Side-chain choices for a nanobody against deoxynogalonate monooxygenase

How does a binder cover a surface where oily side chains lie next to charged ones? It has to shield the hydrophobic groups from water without stranding a charge away from both water and a partner. That is the problem posed by this largely helical site on deoxynogalonate monooxygenase from Actinomycetes, where leucines, alanines and phenylalanines sit among arginines, histidines and aspartate.

Target sequence: MPTRVNDGVDADEVTFVNRFTVHGGPAEFESVFARTAAFFARQPGFVRHTLLRERDKDNSYVNIAVWTDHDAFRRALAQPGFLPHATALRALSTSEHGLFTARQTLPEGGDTTGSGHR

Starting nanobody (VHH): QLQLVETGGGLVKPGGSLRLSCVVSGFTVFNYFMAWVRQAPGKELEWVSDILELVNFTYYADSVKGRFTISTDNAKNTLYLQMSSLKPEDTAVYYCARTNADDPNSYDYWGQGTQVTVSS

The predicted pose of the binder on its target:
Amino acid sequence: MPTRVNDGVDADEVTFVNRFTVHGGPAEFESVFARTAAFFARQPGFVRHTLLRERDKDNSYVNIAVWTDHDAFRRALAQPGFLPHATALRALSTSEHGLFTARQTLPEGGDTTGSGHR
Amino acid sequence: QLQLVETGGGLVKPGGSLRLSCVVSGFTVFNYFMAWVRQAPGKELEWVSDILELVNFTYYADSVKGRFTISTDNAKNTLYLQMSSLKPEDTAVYYCARTNADDPNSYDYWGQGTQVTVSS
Repeated sequence: MPTRVNDGVDADEVTFVNRFTVHGGPAEFESVFARTAAFFARQPGFVRHTLLRERDKDNSYVNIAVWTDHDAFRRALAQPGFLPHATALRALSTSEHGLFTARQTLPEGGDTTGSGHR
Repeated sequence: QLQLVETGGGLVKPGGSLRLSCVVSGFTVFNYFMAWVRQAPGKELEWVSDILELVNFTYYADSVKGRFTISTDNAKNTLYLQMSSLKPEDTAVYYCARTNADDPNSYDYWGQGTQVTVSS
């Protein structure tokens, strides 16, 4: 079922975008998030993630995570091992999220392994 | 003892509404991917919707989007399915289930089901 588009983005890929408002300490939030990201990075179908902090707000973060397909994303969320990570993040923050498919990507040919290599 | 008990099914006219309930004991609904799955007469099981309340995730089959709403009540440890704009093709036995962590298209615990019949 996967269909590749001309820009190199896999049409079956989903992008999870989660915006956090942190109510605890930002350093603690980033530590908890790093452990959460490490958990997800081991799951089948994980492609990449980036955690962003708003330049002028210490407590505003966005995570952008790419998965090979919707089922892989749902399987990762369903893992019992996610529960303590989700609980720890919720103790420090509130969030809103969406699941997206890519429509446009620059540069063309989107390399999911990241620019500059390793 | 894990137990899931569905109620709220019945006979309803096309365009009508029903709310299904699934009372759960033995685990906390808020923490798990919970699902509604249905089986129409002579058909295979069809996933309807699921929810992981812990992170506020809901998903719907295309056939029910905009008509059905899945939700939970943590105080009552209960899963709901609010169904509106019901159609004859929604006629089925509806099951409450817990999603298998290793395969989100399979389920490790099920309720007994509740019959929904949409007919003139």

Every structure here is predicted, and every outcome comes from scoring the modelled interface, with nothing measured. Residues are numbered sequentially along each chain, without an antibody numbering scheme. Substitutions are always in the binder, and each variant is built on and compared with the template, meaning the best design so far.

What does Y59H do in CDR2? It comes out about level with the template, which stays as it is. Tyrosine rests against target H70, and histidine does the same. A smaller aromatic ring appears to be enough for this contact.

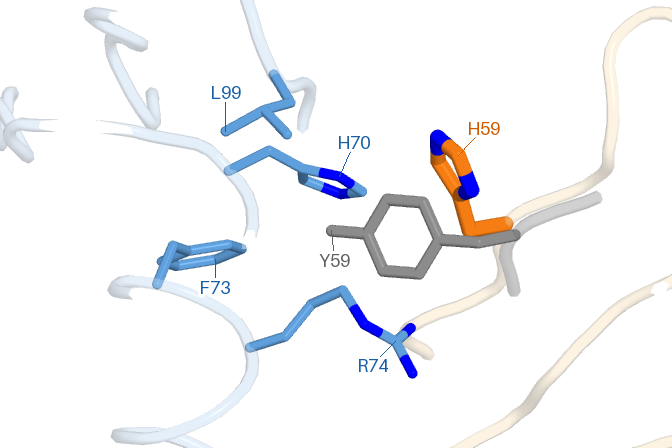
Y59H is shown with target H70, F73, R74 and L99, with the old side chain gray, the new one orange and target residues blue. Only one of the repeated predictions is pictured each time, with dashes for its possible hydrogen bonds; the text counts only contacts that most of the models share.

How does Y59N fare at the same position? It is inferior by the score and is dropped. Where tyrosine meets target H70, the asparagine variant has no reliable placement, so its contacts cannot be read. Since histidine is tolerated, the likely need is a flat ring surface, which a short amide lacks.

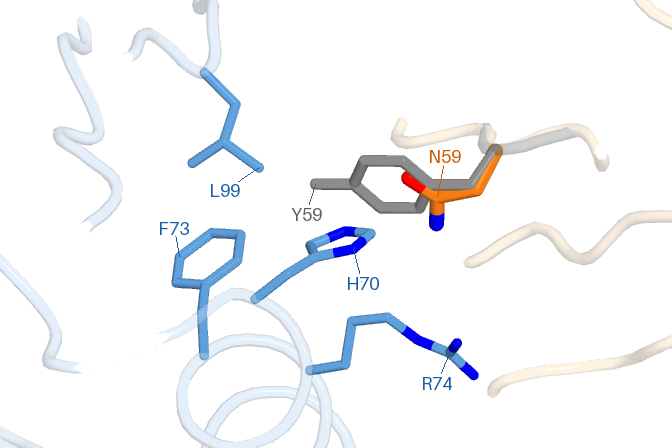
Y59N is laid onto the earlier design's pose, beside target H70, F73, R74 and L99.

What follows from L54W in CDR2? The score is essentially unchanged, and leucine stays. Leucine lies against target L83 and A86. Tryptophan keeps both, reaches target F82 and shows a backbone hydrogen bond to target R90. This hydrophobic patch seems to have room for a larger group, though the added contacts bring no predicted gain.

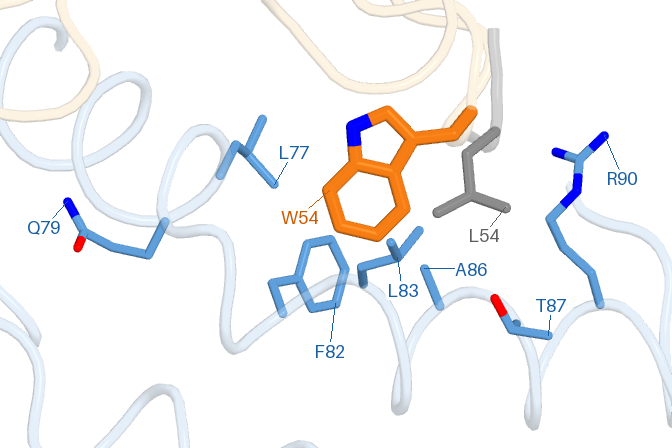
L54W appears with target L77, Q79, F82, L83, A86, T87 and R90.

What about N31Y in CDR1? This variant comes out behind in the prediction and is set aside. Asparagine sits against target L83, whereas with tyrosine the binding arrangement is uncertain. An aromatic ring can be a good neighbor for leucine, but here it may be too bulky.

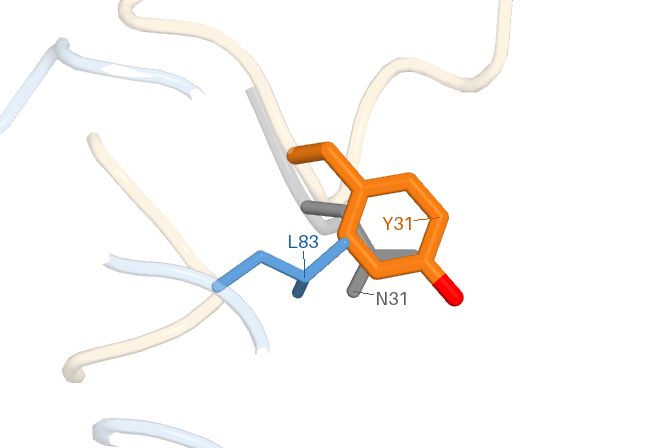
N31Y is drawn beside target L83.

How does N56M in CDR2 compare? It roughly ties with the template and is not adopted. A backbone hydrogen bond to target H97 gives way to a glancing touch on the same residue. The contacts do not explain why that loss costs so little, but a long hydrophobic side chain seems to find little to do here.

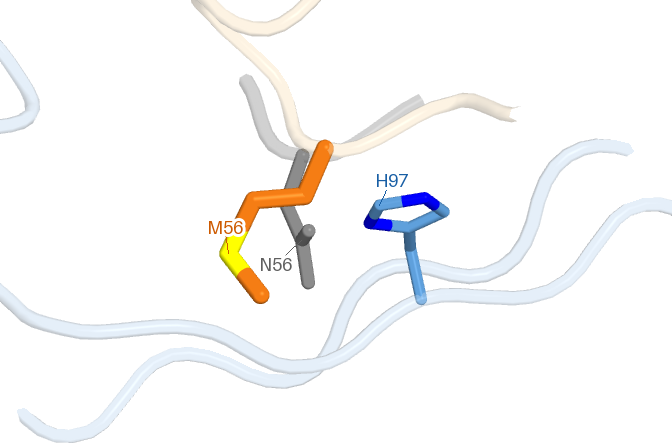
N56M is shown next to target H97.

What is the effect of F57I in CDR2? It is superior by the score and becomes the template. Both phenylalanine and isoleucine nestle against target F73 and H97, so the gain involves no new partner. The compact, branched side chain may fit against the two target rings more comfortably than another ring does, although the contacts alone cannot establish that.

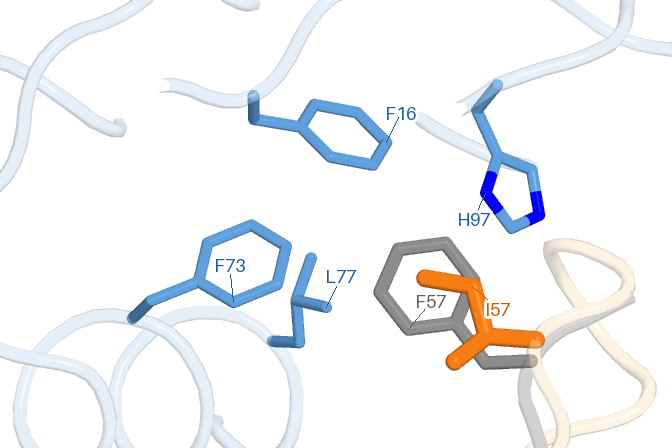
F57I appears among target F16, F73, L77 and H97.

What happens with N31W+L54D+P104Y, one substitution in each CDR? The variant comes out far behind in the prediction and is discarded. In the template, N31 touches target L83 and P104 touches target R75, while L54 covers target L83 and A86 and has a backbone hydrogen bond to target R90. The variant yields no dependable model of the complex. Putting a carboxylate on a hydrophobic patch is plausibly costly, as is the bulk at position 31, but the effects cannot be separated.

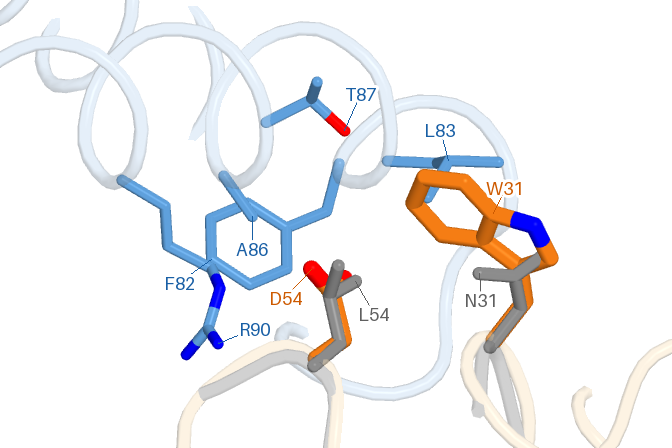
L54D and N31W are laid onto the earlier design's pose, with target F82, L83, A86, T87 and R90.

And N31W+F33Q+Y107Q, spanning CDR1 and CDR3? It is inferior by a wide margin in the score, so the template stands. Beforehand, N31 meets target L83, F33 lies across target R74, L77 and A78, and Y107 has no stable partner. Afterward, the binder cannot be placed with confidence. Both triple variants contain N31W, which fits the suspicion about large rings there, but losing the F33 ring could matter as much, and Y107Q cannot be ruled out.

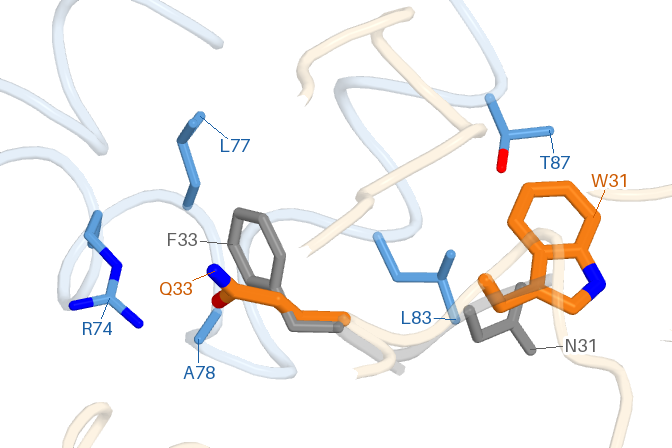
F33Q and N31W are shown with target R74, L77, A78, L83 and T87.

Where does F33W in CDR1 leave the design? It finishes about even, and phenylalanine is retained. Tryptophan still lies on target R74 and A78, loses target L77 and gains a hydrogen bond to the backbone of target R74. The indole offers a donor that phenylalanine lacks, and the new bond may simply offset the lost packing.

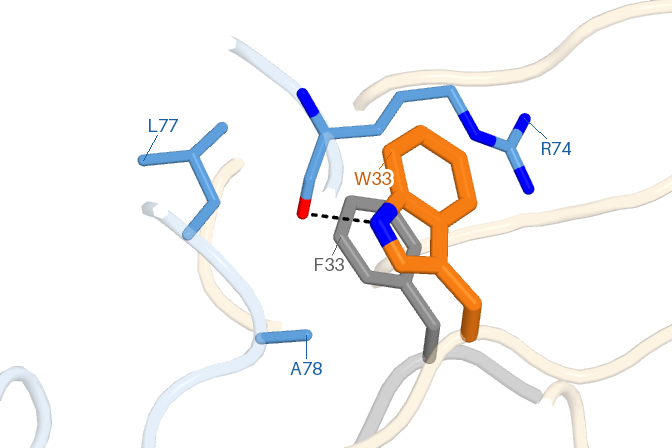
F33W is drawn with target R74, L77 and A78.

What does V55F do in CDR2? In the prediction it comes out behind, so valine stays. Valine sits against target F82, while the phenylalanine variant has no trustworthy position on the target. Both side chains are hydrophobic, which points to size or shape as the difficulty. There seems to be less room here than at binder position 54.

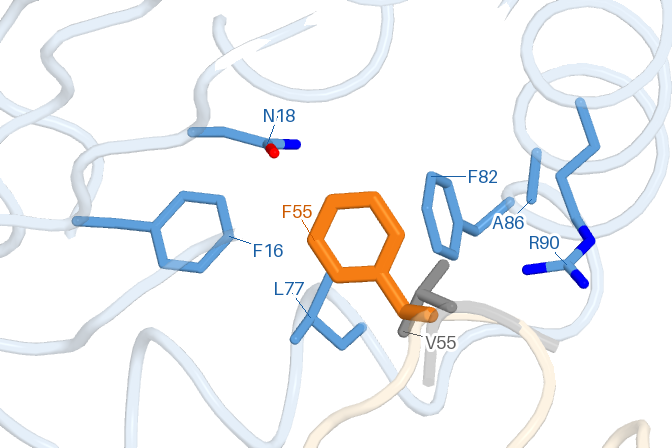
V55F appears with target F16, N18, L77, F82, A86 and R90.

How does Y32H in CDR1 fare? It comes out ahead in the prediction and joins F57I in the template. Neither tyrosine nor histidine touches the target consistently, so direct contacts do not explain the gain. An effect on the shape of the loop, which presents binder N31 and F33 on either side, is one possibility.

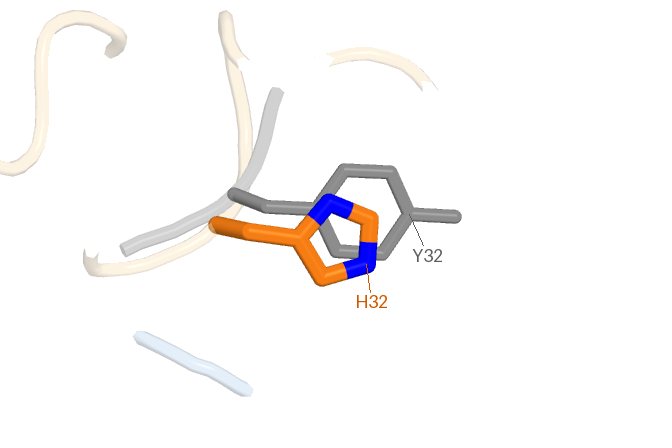
Y32H is shown with no target residue near enough to draw.

What comes of N105H in CDR3? The variant is superior by the score, and the substitution is carried forward. Asparagine makes a hydrogen bond to target D71. Histidine keeps that bond, adds one to target D7, and packs against target V9 and D71, while its backbone pairs with that of target V5. The imidazole can donate hydrogen bonds to carboxylates and also offers a flat face. The gain probably comes from linking the target's N-terminal segment to the helical surface already engaged.

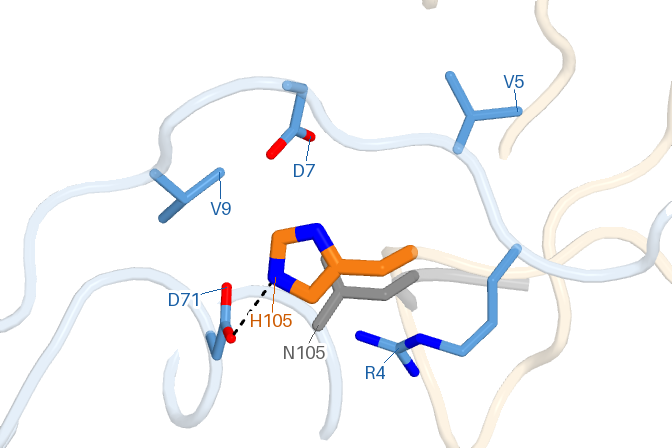
N105H is shown with target R4, V5, D7, V9 and D71, with the earlier binder laid onto the variant's pose.

What happens with N31P+N56G+N100S, spread over the three CDRs? Together they come out ahead in the prediction, and all enter the template. P31 keeps the contact with target L83, G56 keeps the backbone hydrogen bond to target H97, and position 100 has no regular partner before or after. Elsewhere, binder V55 now reaches target L77 and binder Y59 reaches target R74, while binder D102 loses its hydrogen bond to target Q79. Proline restricts a backbone and glycine frees it, so the loops may settle differently, but no single substitution can take the credit.

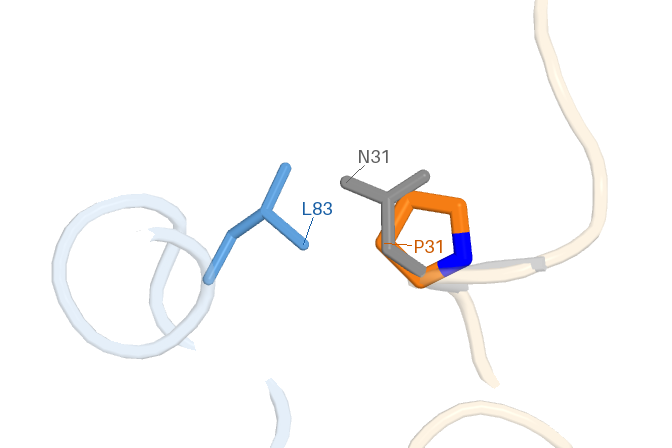
N31P is drawn beside target L83.

How does G56H+P104K+H105Y, in CDR2 and CDR3, compare? By the score it is far inferior, and it is not kept. H56 preserves the backbone hydrogen bond to target H97. P104 lies against target D71, R74 and R75, whereas lysine forms a salt bridge with the first, touches the second and leaves the third. Tyrosine at 105 keeps a hydrogen bond to target D7 and meets target T3, but gives up target D71 and the backbone pairing with target V5.

Binder L45, W47 and V55 also lose their respective contacts with target V5, D7 and L77. The pattern suggests a loosened hold on the N-terminal segment that the new salt bridge cannot make up for, though each substitution's share is unknown.

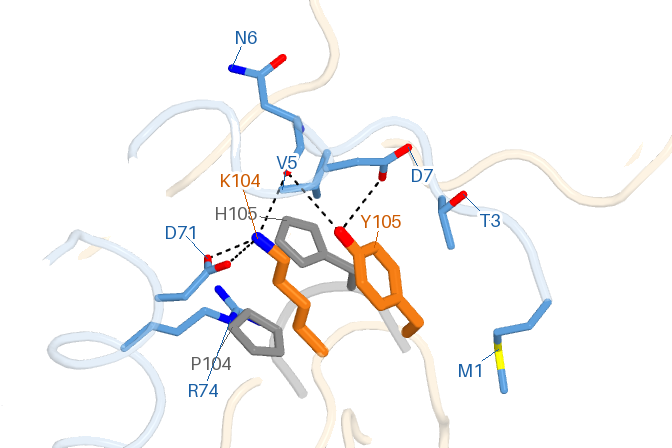
H105Y and P104K appear with target M1, T3, V5, N6, D7, D71 and R74.

What is the effect of F30L in CDR1? The prediction hardly moves, and the template is unchanged. Phenylalanine lies against target R90, which leucine only grazes. Rings often pair well with arginine, but this particular pairing appears to contribute little.

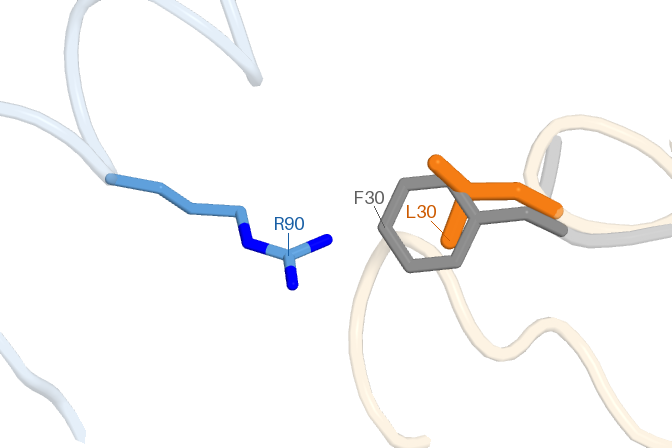
F30L is shown next to target R90.

And F30Y at that position? It too scores about level, so phenylalanine remains. Packing against target R90 is replaced by a hydrogen bond to it, an interaction that tyrosine's hydroxyl makes possible. Taken with the leucine variant, this suggests a permissive position where the kind of contact matters little.

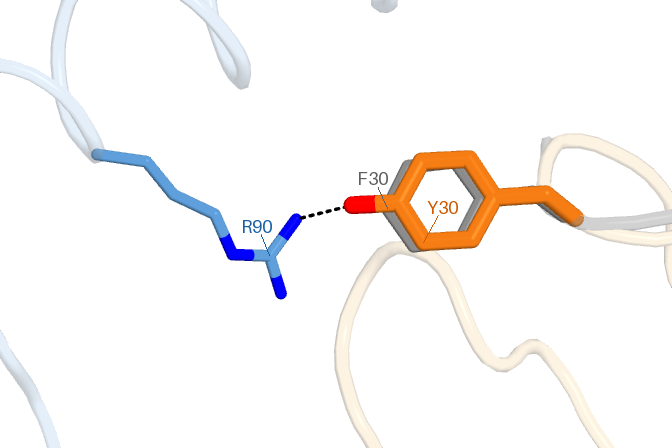
F30Y is drawn with target R90.

What follows from Y107W in CDR3? There is no clear difference in the score, and tyrosine stays. In the current template, Y107 pairs its backbone with target T3 and leans on target V5. Tryptophan makes no persistent contact. Binder L45 and W47 also come away from target V5 and D7, and binder D103 loses its salt bridge with target R4. The level outcome is unexplained by these losses, and it cautions against treating every modelled N-terminal contact as essential.

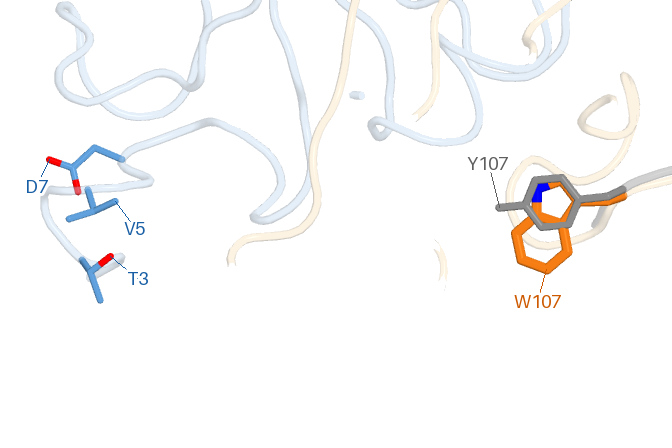
Y107W appears with target T3, V5 and D7.

How does D50T in CDR2 fare? It comes out on a par with the template and is not taken up. Aspartate forms a salt bridge with target R74, which threonine scarcely reaches. Meanwhile, binder F33 takes over target L77 from binder V55, and binder H105 gains target R4. These shifts may compensate, or the salt bridge may be worth little once the cost of removing water from both charges is paid.

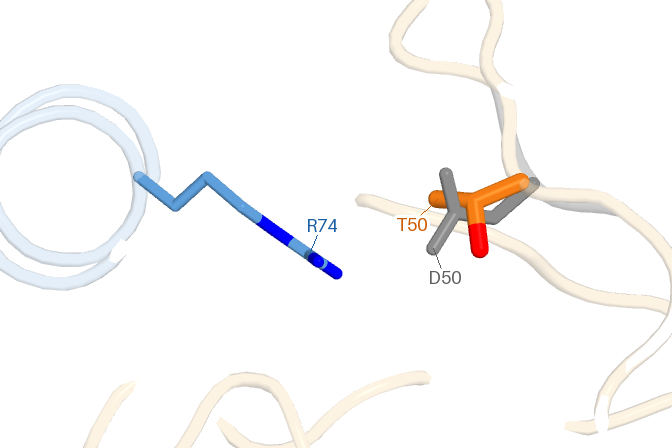
D50T is shown beside target R74.

What does F33E do in CDR1? It is inferior by the score, and the template keeps phenylalanine. The ring's packing against target R74 and A78 is exchanged for a salt bridge to that arginine, and binder Y59 loses its hydrogen bond to target H70. Since tryptophan is tolerated, this position seems to need a broad aromatic surface more than a matching charge, perhaps because binder D50 already supplies one.

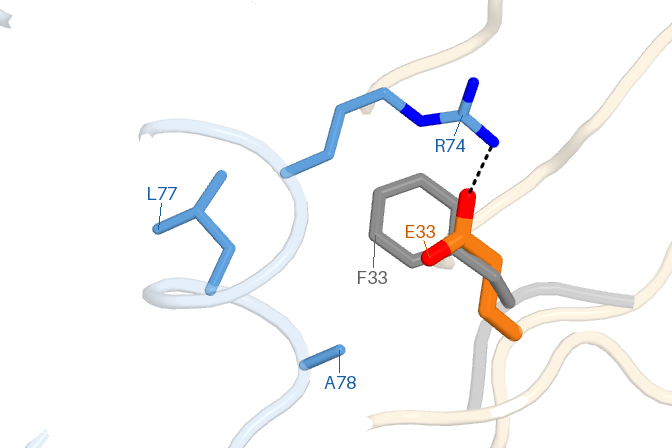
F33E is drawn with target R74, L77 and A78.

Which design is best overall? It carries N31P+Y32H+N56G+F57I+N100S+N105H, comes out far ahead of the starting nanobody in the prediction, and has a confidently modelled interface.

Final sequence: QLQLVETGGGLVKPGGSLRLSCVVSGFTVFPHFMAWVRQAPGKELEWVSDILELVGITYYADSVKGRFTISTDNAKNTLYLQMSSLKPEDTAVYYCARTSADDPHSYDYWGQGTQVTVSS

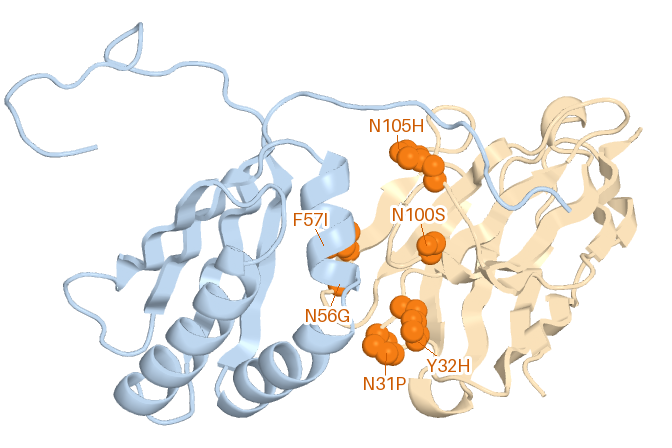
The whole final complex is shown with the target pale blue, the binder pale orange and the side chains that differ from the start as orange spheres.

What does this target want from a binder? The predictions favor a hydrophobic CDR2 of well-matched size. Binder L52, L54, V55 and I57 together cover target F73, L77, F82, L83 and A86, with backbone hydrogen bonds from this loop to target R90 and H97. Compact, branched side chains are preferred over phenylalanine at 55 and 57, while 54 accepts a larger ring. Aromatic side chains suit binder position 33, against target R74 and A78, and position 59, against target H70.

In CDR3, the predictions favor histidine at 105, bridging target D7 and D71, beside a P104 that lies on the helix. They also favor histidine at 32 and the combination of P31, G56 and S100, for reasons the contacts leave open. Binder positions 30, 50 and 107 tolerate the substitutions tried.

For predicted binding, the things to avoid are large rings at 31 and 55, a short amide at 59, and a charge in place of the ring at 33. L54D and the replacements for P104 appear only within poorly scoring combinations, so they remain suspect without being individually tested. At this site, an added hydrogen bond or salt bridge does not by itself promise a better prediction.